Side-chain edits in a minibinder against Group-specific protein

The target is Group-specific protein: MNFYIASGFQNKHLVRSVANELKHAGWHHTYDWTKNERAANEEQLREIGQAEQNAVKEADVFLLILDGGNGSHTEFGMAIALEKTIYVYHAGNPLQTTFYHLPEINIFEGDVAEFASYVINHVK

The starting binder is: SLKKAKKELEILVEVIADFIKDFKTVYKKIKDGNSIGLEEDVEDLKNEFKVIIKQFRKLMKAVQQ

In silico complex, binder last:
Amino acid sequence: MNFYIASGFQNKHLVRSVANELKHAGWHHTYDWTKNERAANEEQLREIGQAEQNAVKEADVFLLILDGGNGSHTEFGMAIALEKTIYVYHAGNPLQTTFYHLPEINIFEGDVAEFASYVINHVK
Amino acid sequence: SLKKAKKELEILVEVIADFIKDFKTVYKKIKDGNSIGLEEDVEDLKNEFKVIIKQFRKLMKAVQQ
């Protein structure tokens, strides 16, 4: 399984933890943006955007760890349009954006430490 | 428990390290007069700081258990 994880930049530690569990299950991380330095020019912004777009296209499973930012919500929209298998971790206020309520979106509200196991056990 | 407290402390160290690295990026951009992505970088620092505070609370709770 190829996977991509979208989240807010403040959640790098969670992304690393979930990614490590998925890699231990034999899954391939398409792009680890937690290793990126912040872009310092427009060319770096373009390069990162292209890498992230390609990584979402390459993924079999798209994971979203909320709360995200504008970038992660954009990638979520791409994953929906590409008909990816989508898992969302949520542990905050009620979800108010319409797209999270689509029936194909798998929302997990448990302990974040259990999110990777949940995804592994539910993916077809 | 001390086992849970150790886990929460390790996460806290990780998020503090991320914050320091990202803070240094903002410092360098301001020093160099580089405004590319700066507003978003600062907003992200604010959000990272909120995560640090939350993780301190988890550590306190784990110590009390």

All structures and binding effects described here are predicted rather than measured, and they may be mistaken.

The first mutant changes glutamate 40 to glutamine in the binder's second helix, and predicted binding is about the same. Either side chain only grazes target Arg38, which suggests that the charge matters little here. A salt bridge appears between binder Lys21 and target Glu37 without evident benefit. The starting design remains the parent, the best design so far and the one that receives the next edit.

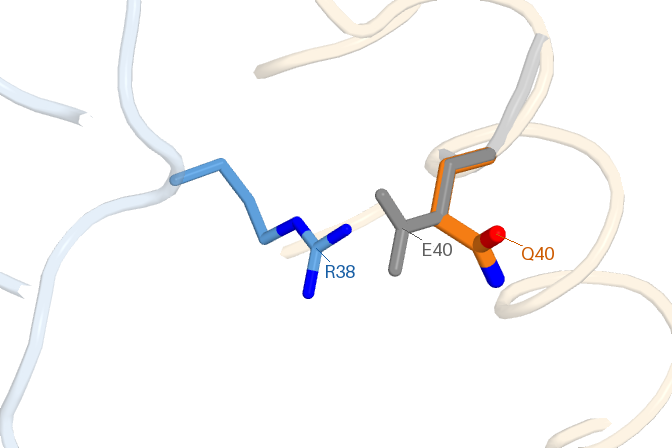
Glutamate 40 to glutamine beside target Arg38, with the old side chain in gray, the new one in orange and the target in blue. In every panel, a dashed line is a polar contact in that particular model; a bond that most other predictions lack is treated as absent in the text.

Changing aspartate 22 to tyrosine, in the first helix, is expected to hurt. The aspartate rests against target Phe9 and forms a salt bridge with target Lys12. Tyrosine still meets Phe9 and reaches target Arg38, to which it makes a hydrogen bond, but the bridge is gone. The new contact apparently cannot repay the loss of a charged partner for Lys12, and the parent keeps its aspartate.

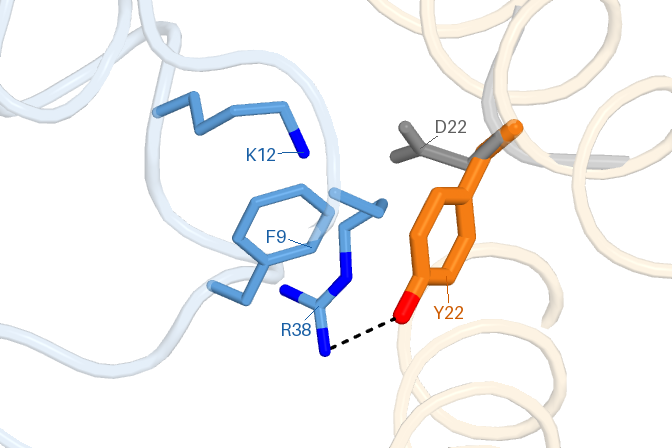
Aspartate 22 to tyrosine, with target Phe9, Lys12 and Arg38.

With lysine 29 to phenylalanine, late in the first helix, the modelled interface holds level. Lysine makes a hydrogen bond to the backbone of target Ala39. The ring cannot do this, but lies along target Arg38, Ala39 and Ala40, while binder Ile36 loses touch with Ala40. The added surface may roughly offset what is lost. The edit is not kept.

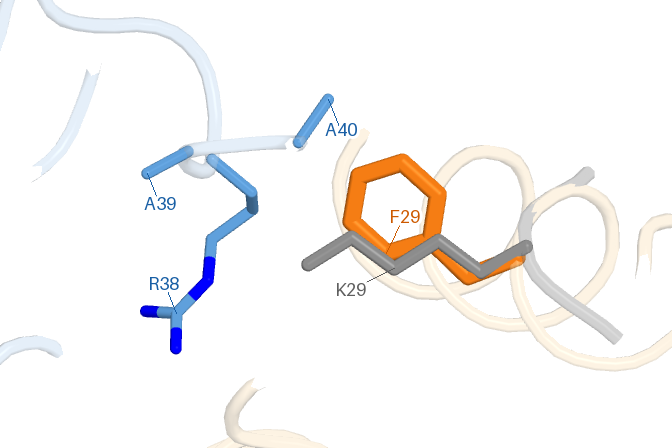
Lysine 29 to phenylalanine, with target Arg38, Ala39 and Ala40.

Alanine 17 to glutamate, also in the first helix, leaves predicted binding essentially unchanged. Neither residue has a lasting contact with the target, so the added charge seems to have no partner. The parent stays as it is.

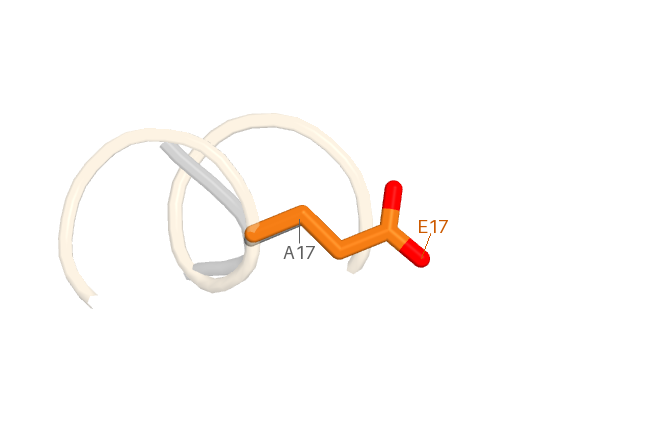
Alanine 17 to glutamate, with no target residue near enough to be drawn.

At the neighbouring position, aspartate 18 to asparagine makes predicted binding much weaker. Aspartate lies against target Lys12 and forms a salt bridge with target Arg16. Asparagine has nearly the same shape and still touches Lys12, but offers Arg16 only a neutral hydrogen bond. Binder Glu48 also loses its bridge to Lys12, and binder Asp22 its contact with target Phe9. The negative charge appears to support a wider network around these basic residues, and Asp18 is retained.

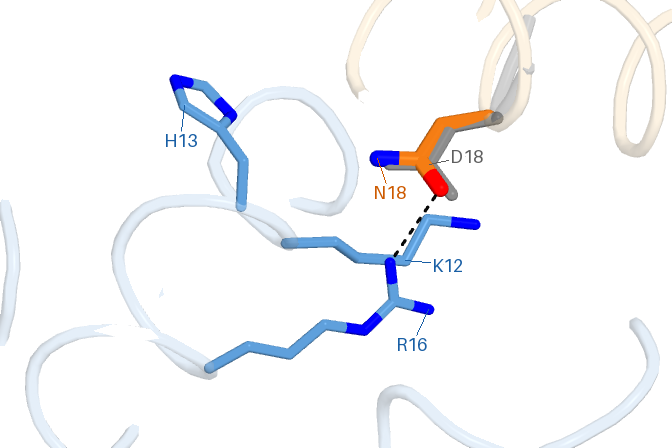
Aspartate 18 to asparagine, with target Lys12, His13 and Arg16.

When aspartate 41 changes to glutamate in the second helix, the modelled interface improves. Both acids lean against target Arg38 and form a salt bridge with it. The visible difference lies in the binder's loop, where Ile36 now reaches target Leu45. One plausible reading is that the extra methylene lets the acid pair with Arg38 while the loop settles closer to the target. This mutant becomes the parent.

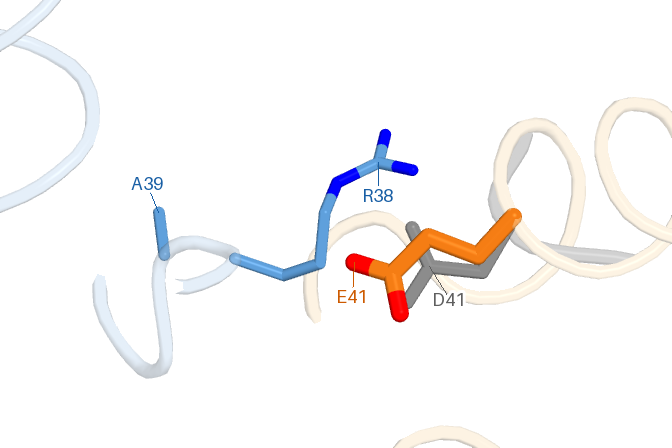
Aspartate 41 to glutamate, with target Arg38 and Ala39.

In that loop, isoleucine 36 to threonine is expected to make little difference. Threonine preserves the contacts with target Ala40, Asn41 and Leu45 and adds a hydrogen bond to the Ala40 backbone. The bond may simply compensate for the smaller nonpolar surface. The parent keeps Ile36.

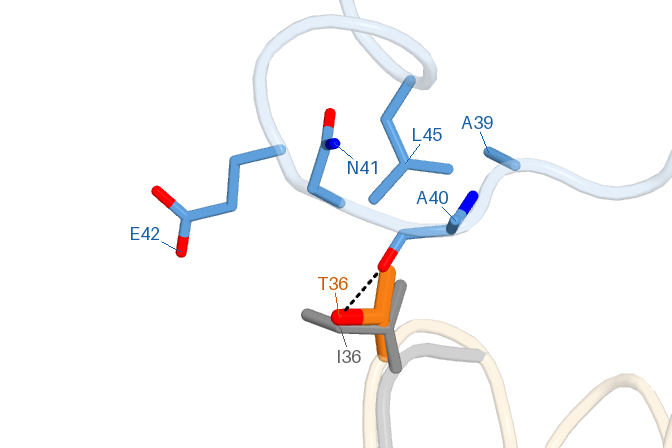
Isoleucine 36 to threonine, with target Ala39, Ala40, Asn41, Glu42 and Leu45.

Glutamate 41 to proline, in the second helix, causes the modelled interface to deteriorate sharply. Proline still touches target Arg38 but cannot form the salt bridge. Binder Lys29 and Asn34 lose their hydrogen bonds to the backbone of target Ala39 and Ala40, respectively, and binder Ile36 parts from Ala40. Proline lacks an amide hydrogen and restricts the backbone, so it probably distorts the helix and adjoining loop as well as removing a charge. The edit is discarded.

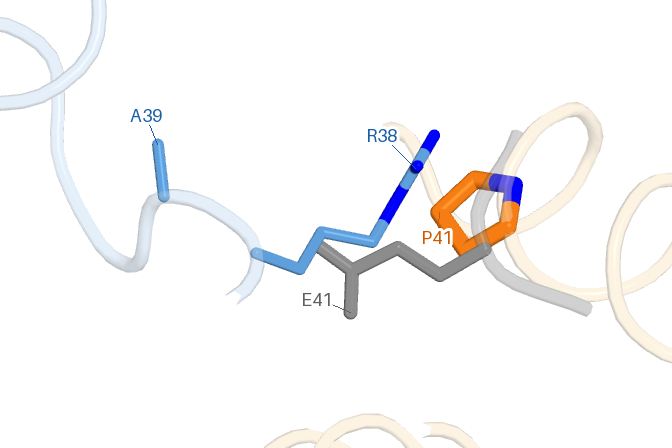
Glutamate 41 to proline, with target Arg38 and Ala39.

Aspartate 18 to asparagine is now tried in the parent carrying Glu41, and predicted binding is again much weaker. As before, a hydrogen bond replaces the salt bridge to target Arg16, and binder Glu48 loses its bridge to target Lys12. The same losses in both backgrounds strengthen the inference that this first-helix position needs its charge. Asp18 stays.

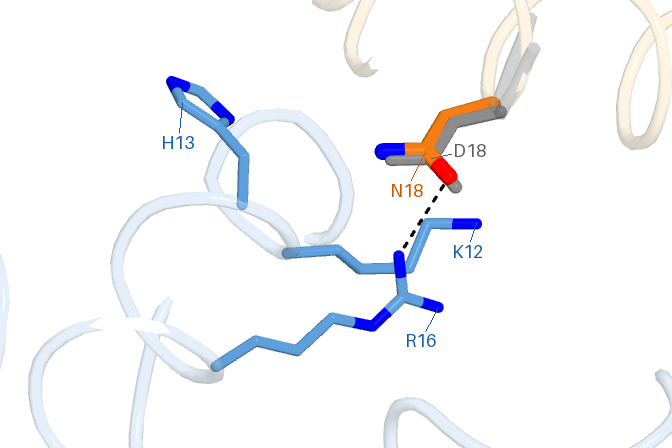
Aspartate 18 to asparagine in the Glu41 parent, with target Lys12, His13 and Arg16.

The edit of lysine 29 to methionine, in the first helix, is expected to hurt badly. Methionine is long and flexible like lysine, but cannot donate the hydrogen bond to the backbone of target Ala39, and it only brushes target Arg38. Binder Ile36 loses target Ala40 and Leu45, and binder Asp44 loses its salt bridge to Arg38. Unlike phenylalanine, which was tried in the earlier parent, methionine seems to give up the bond without gaining useful surface. Lysine is retained.

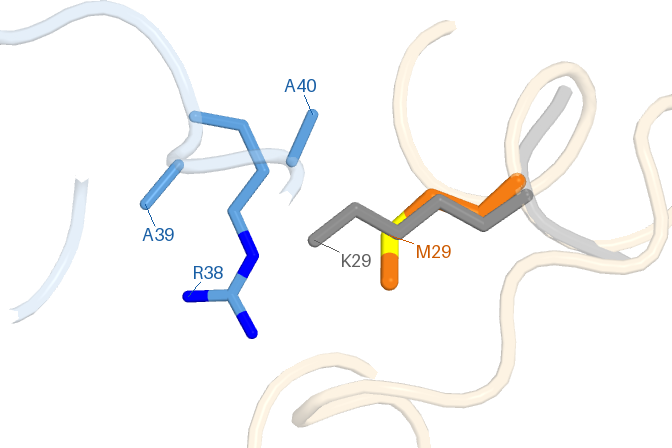
Lysine 29 to methionine, with target Arg38, Ala39 and Ala40.

Predicted binding is much weaker when valine 15 changes to tyrosine in the first helix. Both side chains sit against target His13, and the mutant even gains contacts with that histidine, through a touch from binder Ile11 and a hydrogen bond from binder Glu14. The contacts do not explain the result, although the large ring may be hard to fit where a compact valine sat. The parent is unchanged.

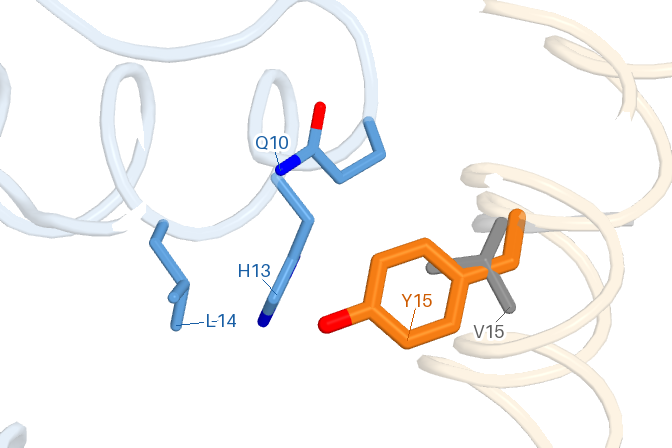
Valine 15 to tyrosine, with target Gln10, His13 and Leu14.

With aspartate 44 to leucine, in the second helix, the modelled interface deteriorates markedly. Aspartate touches target Phe9 and forms a salt bridge with target Arg38. Leucine meets Phe9 and target Gln10 but has no charge to offer the arginine, and binder Asp22 loses its own contact with Phe9. A nonpolar residue might seem a natural neighbour for an aromatic ring, yet the ion pair appears to be worth more. Asp44 is kept.

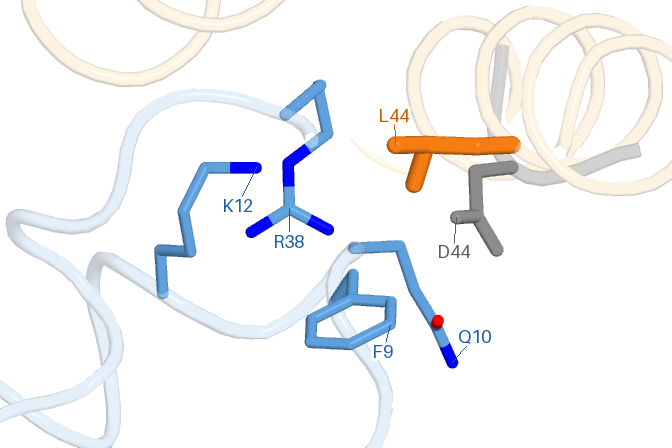
Aspartate 44 to leucine, with target Phe9, Gln10, Lys12 and Arg38.

Glutamate 40 to glutamine, repeated in the present parent, again has no appreciable effect on predicted binding. Here neither side chain keeps up any contact with the target. Although it adjoins Glu41 in the binder's second helix, this acid seems dispensable, and the parent stays the same.

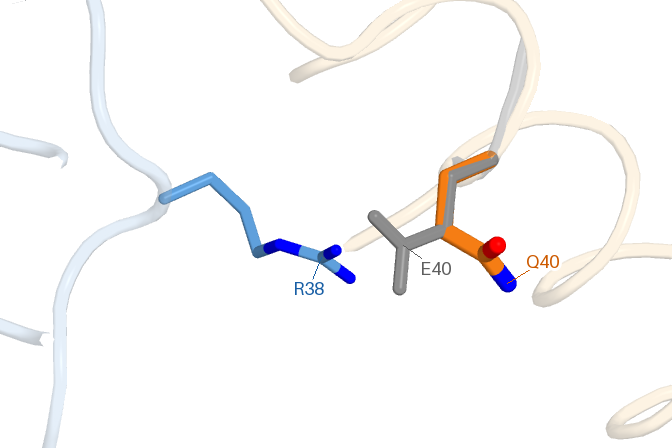
Glutamate 40 to glutamine in the Glu41 parent, with target Arg38.

Glutamate 40 to tryptophan leaves the modelled interface neither better nor worse. Even this large ring finds no consistent partner on the target. Tolerance of acid, amide and aromatic side chains suggests that the position lies outside the working surface. The edit is not carried forward.

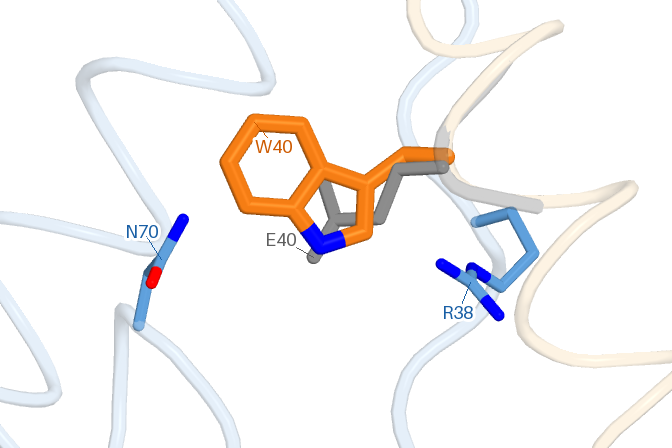
Glutamate 40 to tryptophan, with target Arg38 and Asn70.

In the binder's loop, asparagine 34 to phenylalanine is expected to hurt severely. The asparagine makes a hydrogen bond to the backbone of target Ala40, whereas the ring merely skims that residue. Binder Ile36 also comes away from target Ala40 and Asn41. The small polar side chain probably fastens one loop to the other in a way that bulk cannot reproduce, and it stays in the parent.

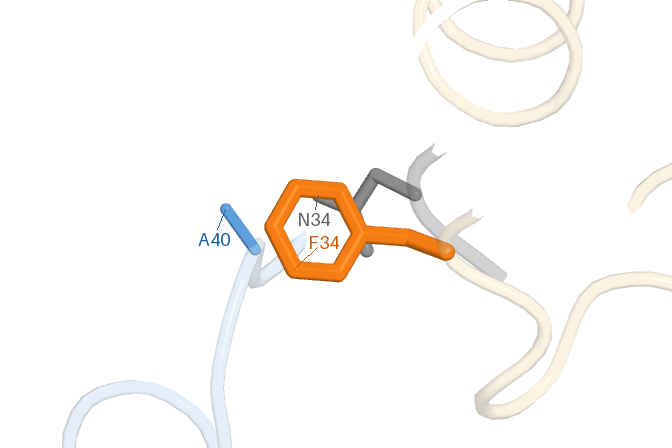
Asparagine 34 to phenylalanine, with target Ala40.

Changing glutamate 41 to leucine, in the second helix, gives weaker predicted binding. Leucine remains against target Arg38 but forms no salt bridge, and no other contact is lost. Since leucine suits a helix, this is a cleaner test of the charge than proline. The milder penalty fits the idea that the acid contributes in its own right and that proline adds a structural cost. Glu41 is retained.

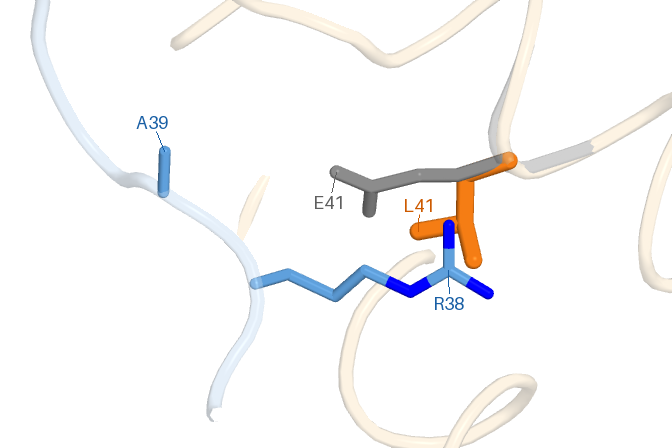
Glutamate 41 to leucine, with target Arg38 and Ala39.

Reversing a charge in the first helix, lysine 29 to glutamate, makes the modelled interface deteriorate greatly. Glutamate trades the hydrogen bond to the backbone of target Ala39 for contact and a salt bridge with target Arg38. Binder Glu48 gains target Phe9, but binder Ile36 loses target Ala40 and Leu45, as it did with methionine. Arg38 already pairs with binder Glu41 and Asp44, so another acid probably adds little, while the hold on the target beyond Arg38 loosens. The parent keeps Lys29.

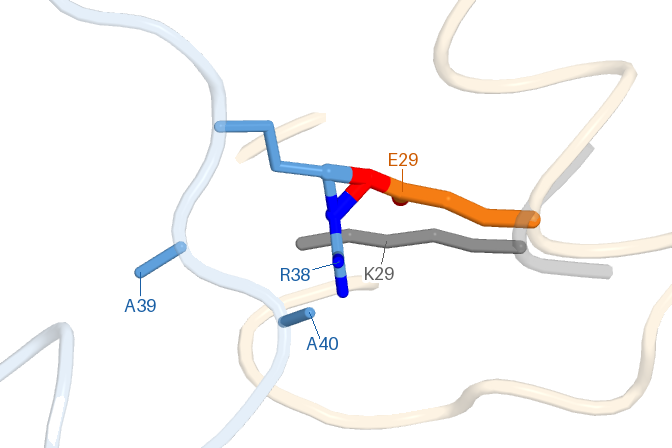
Lysine 29 to glutamate, with target Arg38, Ala39 and Ala40.

With isoleucine 36 to phenylalanine in the loop, predicted binding is stronger. The ring keeps isoleucine's contacts with target Ala40, Asn41 and Leu45 and extends to target Ala39 and Glu42. Binder Glu48 also gains contact with target Phe9. A broad, flat side chain seems to cover this junction of loop and helix on the target more fully than isoleucine or threonine. The mutant becomes the parent, carrying both Glu41 and Phe36.

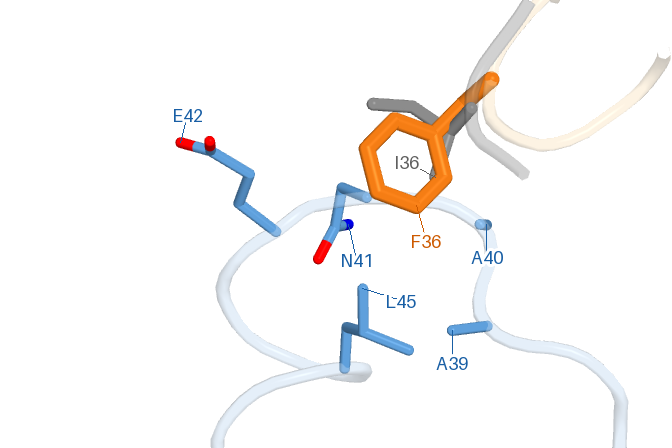
Isoleucine 36 to phenylalanine, with target Ala39, Ala40, Asn41, Glu42 and Leu45.

Isoleucine 11 to valine, in the first helix, is expected to be neutral. Each side chain makes only glancing contact with target His13, so removing one carbon probably costs little. Ile11 stays.

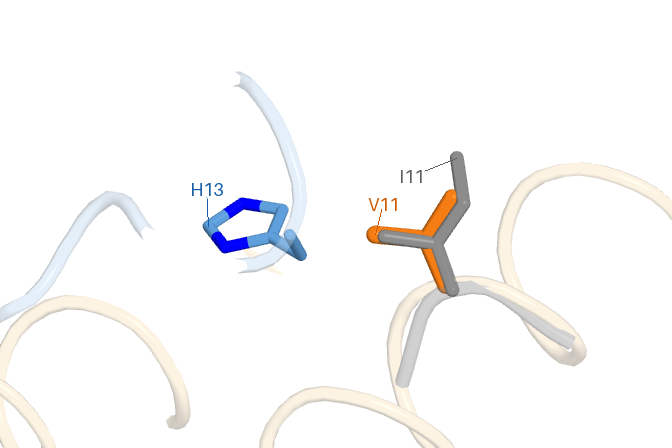
Isoleucine 11 to valine, with target His13.

The best design overall carries aspartate 41 to glutamate and isoleucine 36 to phenylalanine. Its modelled interface is a confident prediction, and its predicted binding is much stronger than that of the starting binder.

Its sequence is: SLKKAKKELEILVEVIADFIKDFKTVYKKIKDGNSFGLEEEVEDLKNEFKVIIKQFRKLMKAVQQ

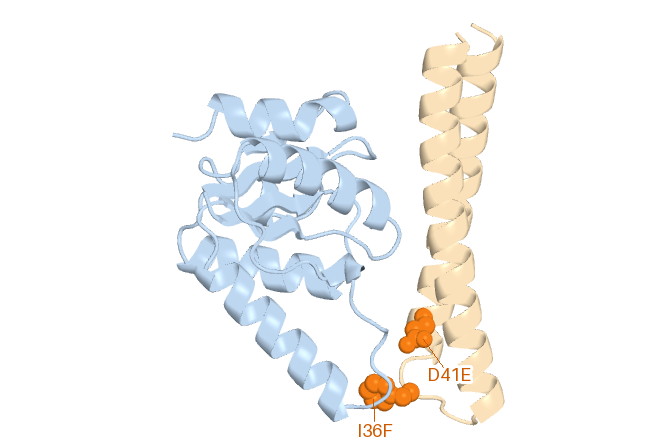
The whole final complex, with the target in pale blue, the binder in pale orange and the side chains that differ from the start as orange spheres.

Against this target, the predictions favor acids placed opposite Lys12, Arg16 and Arg38. Binder Asp18 pairs with Arg16, Asp22 with Lys12 and Asp44 with Arg38, and each neutral replacement tried at these positions weakens predicted binding. Binder position 41 does best with glutamate, although in the final model it rests against Arg38 without a salt bridge, so its benefit may not be purely electrostatic. Binder Glu14 and Glu48 add bridges to Arg16 and Lys12, while Thr25 meets target Arg38 and Asn47 and Val51 meet target Gln10, but none of these was edited.

Along the target's stretch from Ala39 to Leu45, the predictions favor backbone hydrogen bonds from binder Lys29 and Asn34, together with a broad aromatic side chain at binder position 36. Phenylalanine at 29 was tolerated in the starting design but brought no gain. Opposite target His13, compact valine is preferred to tyrosine at binder position 15, while the edits tried at binder positions 11, 17 and 40 matter little. The models argue against proline at 41, a bulky ring at 34, methionine or glutamate at 29, and giving up an established salt bridge for a neutral hydrogen bond or extra nonpolar contact.